# Fitting a nanobody to a strand and two helices of YoeB

The surface this nanobody covers on YoeB, a putative bacterial mRNA interferase, combines an N-terminal loop and strand with two helical stretches. It offers backbone for hydrogen bonding and a mixture of hydrophobic and charged side chains.

Target sequence: MIYKIDYSKDATKVIKKWKKSNRPLFEKLRKVLNSIAETPREGIGHPEAMKGGNDITYSRHITAHDRIIYNVFDDIITVVVIEVEGHYNDK

Starting nanobody: EVQLVESGGGVVQPGGSLRLSCAASGFTVSDYYMSWVRQAPGKGPEWVSWIDPQVDIPFYADSVKGRFTISRDNSKNTLYLQMNSLRPEDTALYYCATDEGGPRGIGSSSQGTLVTVSS

Here is the predicted structure of the unmutated complex.
Amino acid sequence: MIYKIDYSKDATKVIKKWKKSNRPLFEKLRKVLNSIAETPREGIGHPEAMKGGNDITYSRHITAHDRIIYNVFDDIITVVVIEVEGHYNDK
Amino acid sequence: EVQLVESGGGVVQPGGSLRLSCAASGFTVSDYYMSWVRQAPGKGPEWVSWIDPQVDIPFYADSVKGRFTISRDNSKNTLYLQMNSLRPEDTALYYCATDEGGPRGIGSSSQGTLVTVSS
């Protein structure tokens, strides 16, 4: 079963920037997203249910310094990426 | 009416290349998730590659990563799968599919085109 992935405006901006200007980081993100789509609560990046998220909100590491935060909606087989955060910008 | 018509299958030697096409009508391919799915004899369906509508992130099964490339041409409303370095284990019926949106949207799929990789 493959979950659809939707993206917030903020996540879209970061993803498009990495896709254009930092291919190695984008490829790491893509692998994590691939795992999220297949198994939203298990897989690479040390998935962790966020406190107060009612088993909906999860995080995973993309790198030691970058994380992805997303909501899992099983009833519509959809993941919504809320934020891609961390210090990934090297001037 | 939503329709997906694929083409480009055939017989190719190991190491060869093929390009599959999937022409869509009744919807705009750039607005929906689009997928390539394959089914080898005696096996269940495998989602080989898919691409999202918001950021155009291509996804690939590990079995094809680095060899296959999904793309689309919005002016032709057509989805593509470029298959390079083909192996005998890539032999399957390949079809394209769409998720037309919504939590209960019924995806549409094409009939399929056979790809046979053998020497």
């Amino acid at each position: 079963m493959i979950y659809k992935i939707d993206y917030s405006k903020d996540a879209t901006k970061v993803i498009k920037k990495w896709k254009k200007s930092n291919r190695p980081l984008f490829e790491k993100l893509r692998k994590v997203l691939n795992s999220i789509a297949e198994t939203p609560r298990e897989g690479i990046g040390h998935p962790e249910a966020m406190k107060g998220g009612n088993d909906i909100t999860y995080s995973r590491h993309i790198t030691a310094h970058d994380r992805i935060i997303y909501n899992v909606f099983d009833d519509i087989i959809t993941v919504v990426v809320i934020e891609v955060e961390g210090h990934y910008n090297d001037k | 009416e939503v329709q997906l018509v694929e083409s480009g299958g055939g017989v190719v030697q190991p190491g060869g290349s093929l390009r599959l096409s999937c022409a869509a009508s009744g919807f705009t391919v750039s607005d929906y998730y689009m997928s390539w799915v394959r089914q080898a004899p005696g096996k269940g369906p495998e989602w080989v590659s898919w691409i999202d509508p918001q950021v155009d992130i291509p996804f690939y099964a590990d079995s094809v990563k680095g060899r296959f490339t999904i793309s689309r041409d919005n002016s032709k409303n057509t989805l593509y799968l470029q298959m390079n370095s083909l192996r005998p284990e890539d032999t399957a019926l390949y079809y394209c599919a769409t998720d037309e949106g919504g939590p209960r949207g019924i995806g549409s799929s094409s009939q399929g085109t056979l790809v046979t990789v053998s020497s």

Numbering is sequential along each chain, with no antibody scheme. Every structure and outcome here is computed, and none is measured. Each mutant is built on the running best, initially the starting nanobody.

## Mutant 1

With phenylalanine in place of Val55 and lysine in place of Phe59, both in CDR2, the binder is predicted to fall far below the running best. Val55 nestles against target Tyr7, Thr12 and Ile15, while Phe59 rests on target Leu33 and Asn34. The mutant has no reliable pose. Crowding at 55 or charge on a partly hydrophobic patch could be responsible.

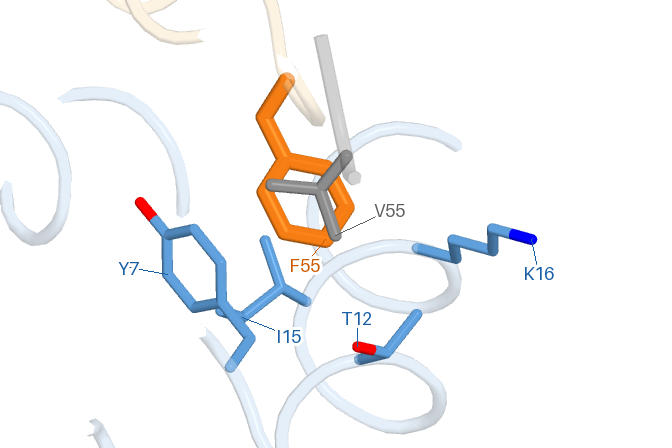
Phenylalanine in place of Val55 beside target Tyr7, Thr12, Ile15 and Lys16, with the old side chain gray, the new orange and target residues blue. In every panel, a dashed line is a polar contact in that particular model; the text goes by what most predictions agree on, which may be fewer bonds.

## Mutant 2

For lysine in place of Gln54 in CDR2 and asparagine in place of Gly101 in CDR3, the prediction is favorable. Lys54 keeps glutamine's packing against target Tyr7 and its hydrogen bond to that residue's backbone, adding a salt bridge to target Asp6. Position 101 makes no lasting contact either way, while binder Glu100 gains a salt bridge to target Lys4. The new charge pairs plausibly help, though neither edit is isolated. Both carry forward.

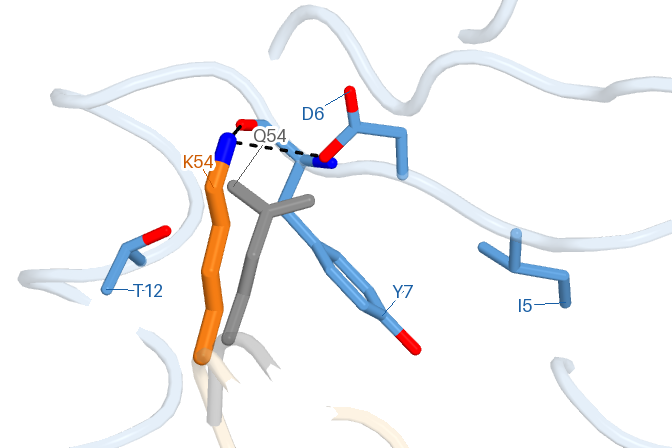
Lysine in place of Gln54, with target Ile5, Asp6, Tyr7 and Thr12.

## Mutant 3

The computed outcome of methionine in place of Ile57 is an improvement. In the running best, this CDR2 isoleucine touches only target Phe26. Methionine also reaches Leu29, Arg30 and Leu33, suggesting that a longer, flexible chain fits this helix better. Binder Pro58 and Tyr60 settle against target Arg30, although some contacts go, including binder Lys65's salt bridge to target Glu38. Met57 joins the running best.

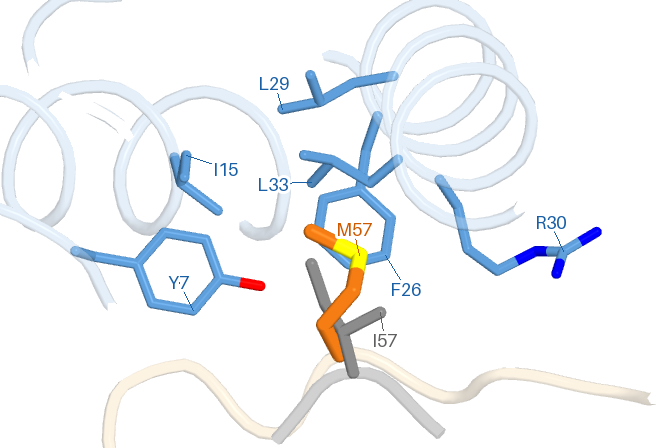
Methionine in place of Ile57, with target Phe26, Leu29, Arg30 and Leu33.

## Mutant 4

Put alanine in place of Val55 and threonine in place of Met57, and predicted binding is severely compromised. Val55 now touches target Lys16 as well as its earlier partners, and Met57 lies along the other helix. No dependable pose emerges. Both replacements are smaller and may leave the hydrophobic surface poorly covered.

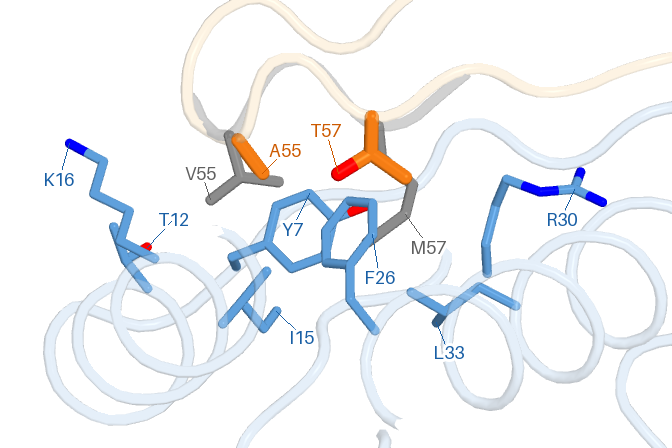
Alanine in place of Val55 and threonine in place of Met57, with target Tyr7, Ile15, Phe26 and Leu33.

## Mutant 5

The edit is glutamate in place of Tyr33, in CDR1, and the modelled result is a steep decline. Tyr33 lies against target Lys4 and hydrogen-bonds to the backbone of target Ile5. Glutamate might seem a natural partner for lysine, but the mutant cannot be placed with confidence. The strand probably favors tyrosine's broad ring and a hydroxyl that can donate a hydrogen bond.

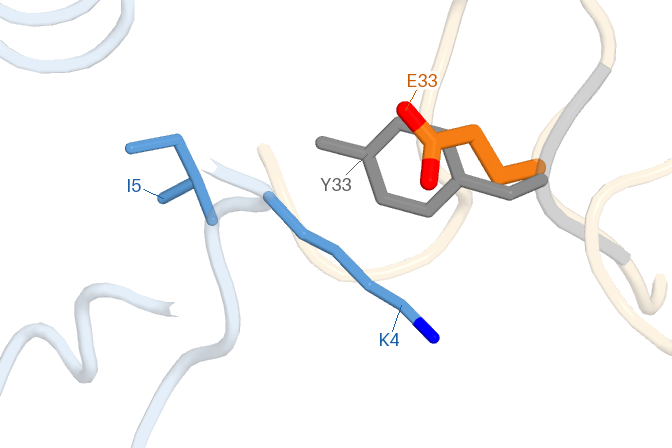
Glutamate in place of Tyr33, with target Lys4 and Ile5.

## Mutant 6

With lysine in place of Tyr32 in CDR1 and isoleucine in place of Glu100 in CDR3, the binder is expected to bind more tightly. Neither residue at 32 makes steady contact, and by this stage neither does Glu100. Ile100 lies against target Ile2 and Lys4, and binder Asn101 gains a hydrogen bond to the Ile2 backbone. That packing is the likelier cause, since even lysine has a greasy stem, but the edits are not separated. Both are kept.

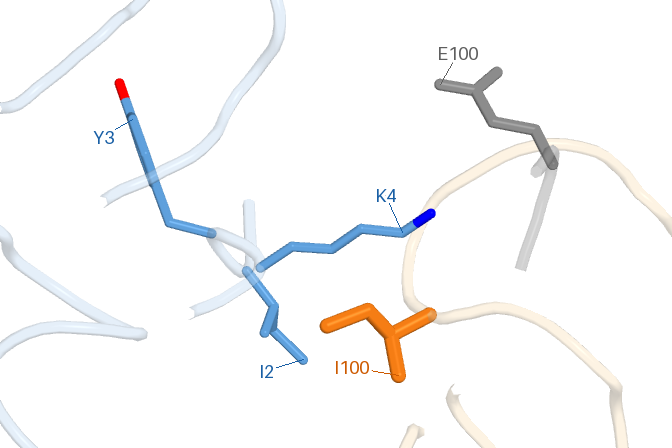
Isoleucine in place of Glu100, with target Ile2, Tyr3 and Lys4.

## Mutant 7

Glutamine in place of both Tyr33 and Asp99 is predicted to underperform the running best by a wide margin. The edits remove the ring beside target Lys4 and Ile5, along with the CDR3 charge that pairs with Lys4, and leave no trustworthy pose. Mutant 5 suggests that losing tyrosine could be enough.

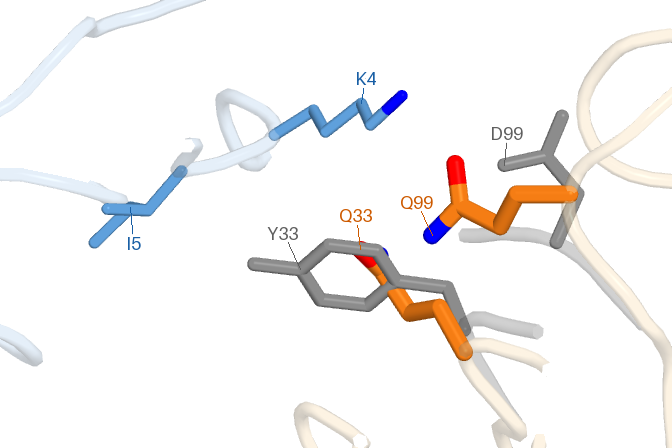
Glutamine in place of Tyr33 and Asp99, with target Lys4 and Ile5.

## Mutant 8

For valine in place of Lys54 and leucine in place of Val55, the computed verdict is strongly unfavorable. Val54 touches target Tyr7 and Ile15 but loses the Asp6 salt bridge and the Tyr7 hydrogen bond. In a shifted pose, Leu55 trades target Thr12, Ile15 and Lys16 for Leu33, and binder Met57 leaves target Phe26 and Leu29. New polar contacts from binder Asp52 and Asp56 apparently cannot compensate.

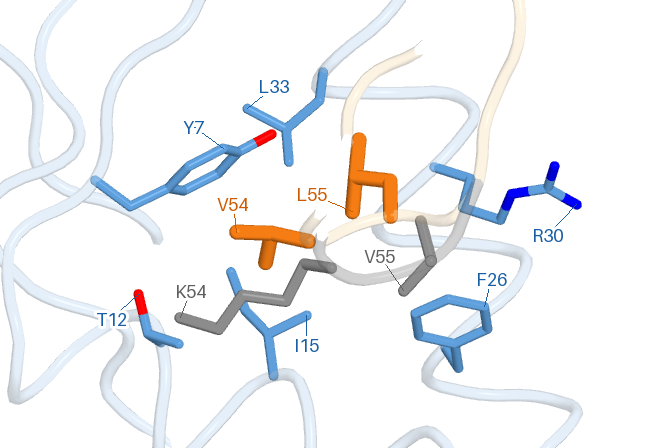
Valine in place of Lys54 and leucine in place of Val55, with target Tyr7, Thr12, Ile15 and Leu33.

## Mutant 9

The predicted outcome of proline in place of Val55 and tyrosine in place of Pro58 is a large loss. Besides packing, both original residues make hydrogen bonds through their backbones, Val55 to target Lys19 and Pro58 to target Arg30. Proline restricts backbone shape, so adding one and removing another may distort CDR2, though there is no reliable pose to check.

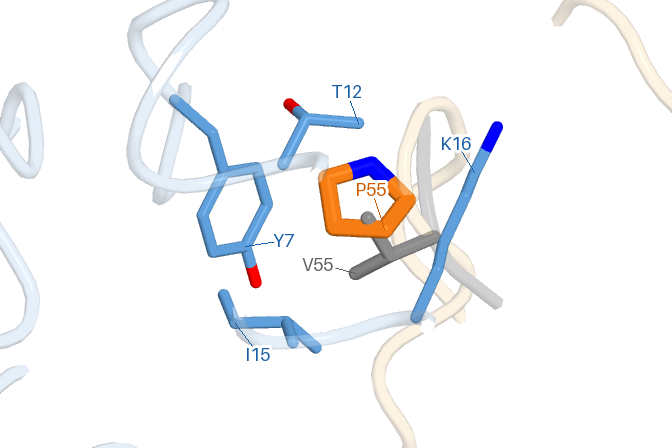
Proline in place of Val55, with target Tyr7, Thr12, Ile15 and Lys16.

## Mutant 10

Put lysine in place of Ile100 and glycine in place of Asn101, and binding is expected to suffer. Ile100's packing against target Ile2 and Lys4 disappears, as does Asn101's hydrogen bond to the Ile2 backbone. Lys100 finds no steady partner, and Gly101 only grazes target Lys4. Either loss could weaken CDR3's hold.

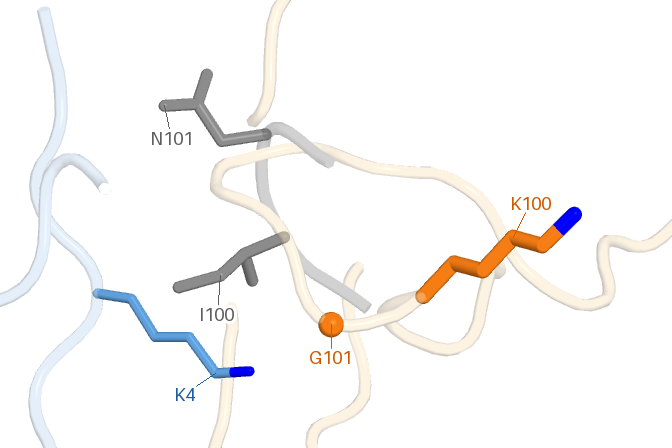
Lysine in place of Ile100 and glycine in place of Asn101, with target Lys4.

## Mutant 11

The binder receives lysine in place of Pro58 and tryptophan in place of Asn101, and modelled binding declines sharply. With no convincing pose, the cause is uncertain. Lysine may be repelled by target Arg30, which proline rests against, while tryptophan may be too bulky where asparagine meets the backbone of target Ile2.

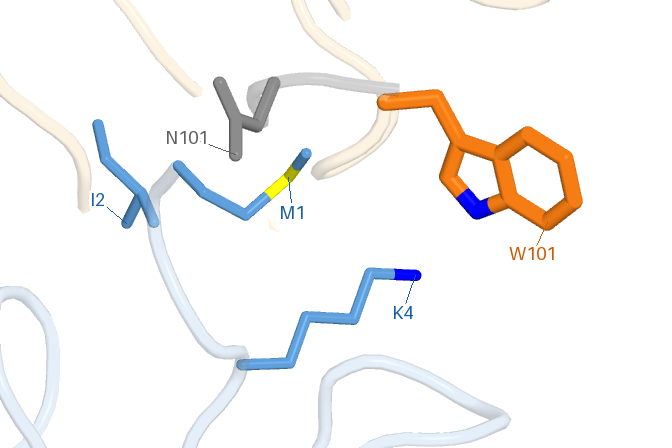
Tryptophan in place of Asn101, with target Met1, Ile2 and Lys4.

## Mutant 12

With glycine in place of Asn101 alone, the binder is expected to bind less tightly. The hydrogen bond to target Ile2 goes, and binder Ile100 loses touch with target Lys4. Asparagine makes no steady contact on arrival in mutant 2, yet it matters now, perhaps by steadying the loop. This edit could also account for mutant 10.

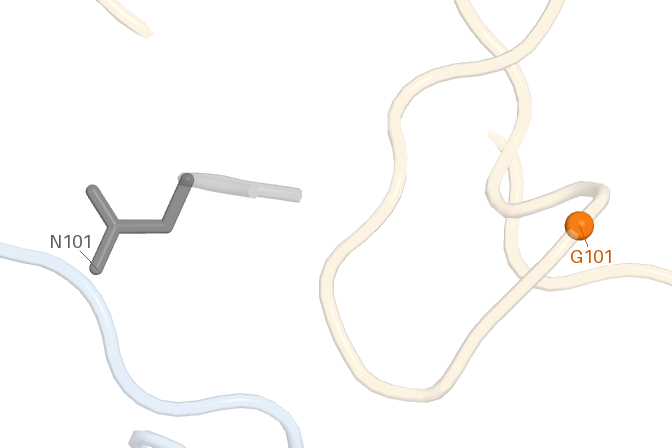
Glycine in place of Asn101, with no target residue near enough to draw.

## Mutant 13

Isoleucine in place of Lys54 and histidine in place of Phe59 leave the binder far behind the running best in predicted binding. Ile54 touches target Tyr7 and Ile15 but cannot reproduce lysine's polar contacts. Phe59 covers target Ile5, Leu33 and Asn34, whereas His59 meets Ile2. The pose shifts, moving binder Val55 over to target Phe26 and Arg30, which suggests that one or both original residues keep CDR2 aligned.

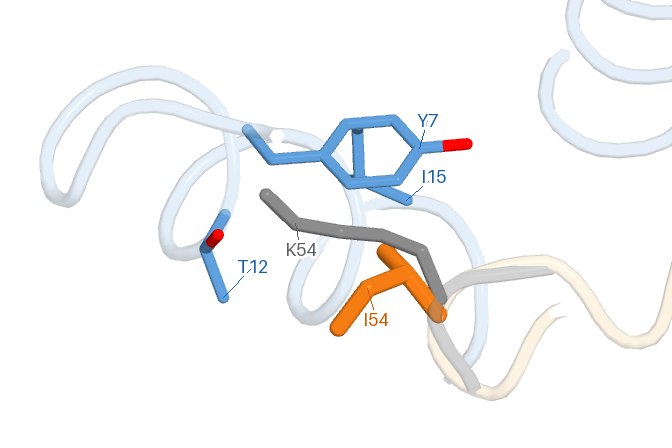
Isoleucine in place of Lys54, with target Tyr7, Thr12 and Ile15.

## Mutant 14

For alanine in place of Asp99, the prediction is roughly neutral, and the running best keeps aspartate. The salt bridge to target Lys4 vanishes, and alanine makes no steady contact. A charge pair can be worth little once the cost of shedding water is paid, which may apply here. The result also points toward Tyr33 as the important loss in mutant 7.

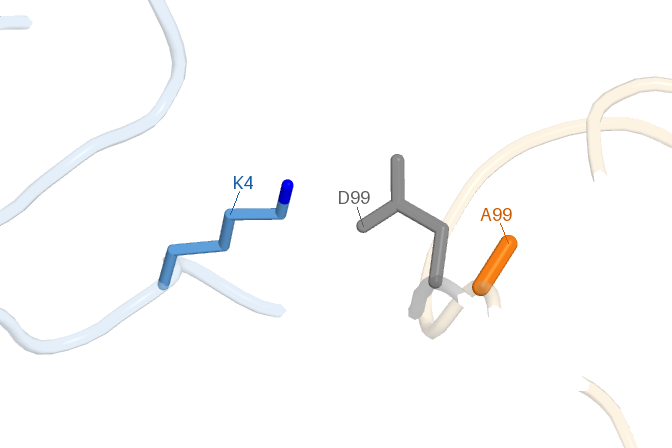
Alanine in place of Asp99, with target Lys4.

## Mutant 15

The computed outcome of glutamate in place of Lys54 and serine in place of Gly102 is a heavy loss. Position 54 lets go of target Asp6 and Tyr7, the pose changes, and CDR3 loses contacts with target Lys4 and Ile2. Position 102, in CDR3, has no steady partner before or after. Repulsion between Glu54 and target Asp6 is a likely cause, though serine could also alter the loop.

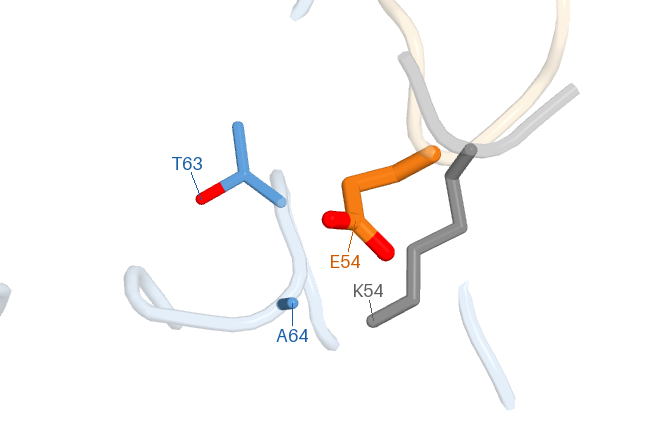
Glutamate in place of Lys54, with target Thr63 and Ala64.

## Mutant 16

Put valine in place of Asp52 and glutamine in place of Phe59, both in CDR2, and predicted binding is badly compromised. Asp52 sits against target Tyr7, and Phe59 spans target Ile5, Leu33 and Asn34. The mutant yields no credible pose. Polar glutamine may be a poor substitute for the ring, but its effect cannot be separated from valine's.

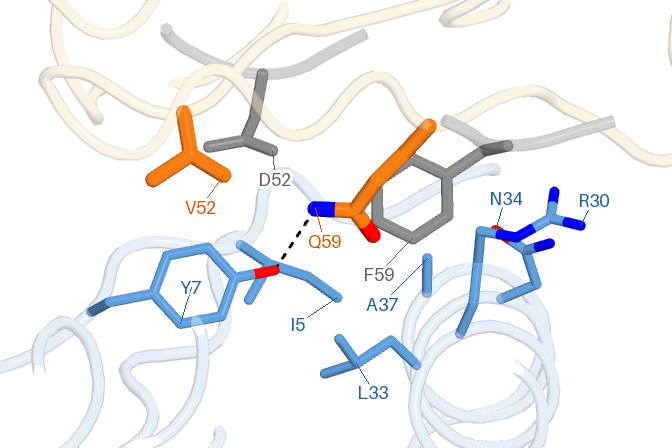
Valine in place of Asp52 and glutamine in place of Phe59, with target Ile5, Tyr7, Leu33 and Asn34.

## Mutant 17

The edits are methionine in place of Asp52 and tryptophan in place of Asn101, and the modelled result is a large decline. Small polar residues beside target Tyr7 and Ile2 give way to bigger, greasier ones. Crowding is plausible at either site, but the pose is too uncertain to show it.

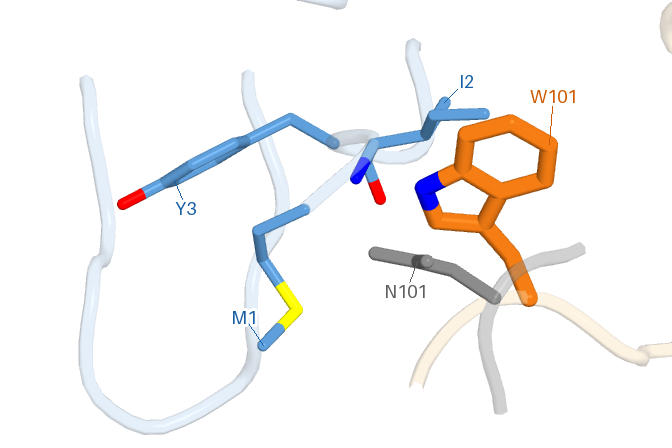
Tryptophan in place of Asn101, with target Met1, Ile2 and Tyr3.

## The overall best

Mutant 6 is the overall best, with a confidently modelled interface and far better predicted binding than the start. Its accumulated edits are Lys32, Lys54, Met57, Ile100 and Asn101.

Final sequence: EVQLVESGGGVVQPGGSLRLSCAASGFTVSDKYMSWVRQAPGKGPEWVSWIDPKVDMPFYADSVKGRFTISRDNSKNTLYLQMNSLRPEDTALYYCATDINGPRGIGSSSQGTLVTVSS

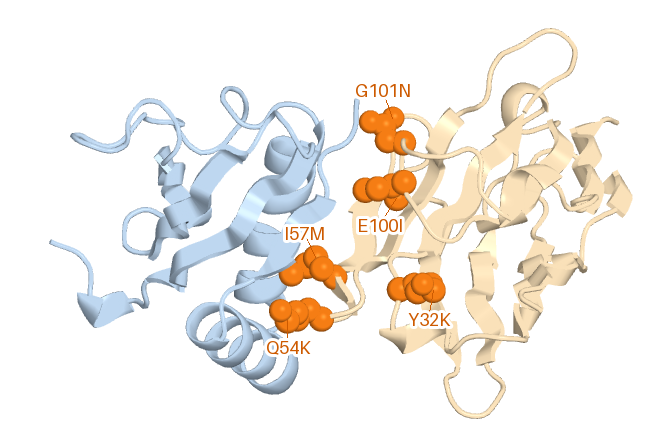
The whole final complex, with the target pale blue, the binder pale orange and side chains that differ from the start as orange spheres.

## What YoeB wants from a binder

Against the helices, the predictions favor closely fitted hydrophobic side chains in CDR2. Methionine at 57 has the clearest support, reaching from target Phe26 to Leu33. Compact Val55, rigid Pro58 and aromatic Phe59 also look worth keeping, although each is replaced only alongside another edit.

Along the N-terminal loop and strand, they favor side chains that hydrogen-bond to the target's backbone: tyrosine at 33 for Ile5, asparagine at 101 for Ile2, and lysine at 54 for Tyr7, where the positive charge also complements target Asp6. Hydrophobic Ile100 adds packing of uncertain individual worth, while Asp99's salt bridge appears dispensable.

The predictions argue against glutamate at 33 and glycine at 101. Paired edits also suggest avoiding acidic or branched hydrophobic residues at 54, a change of size or backbone shape at 55, polar replacements at 59, and bulky tryptophan at 101.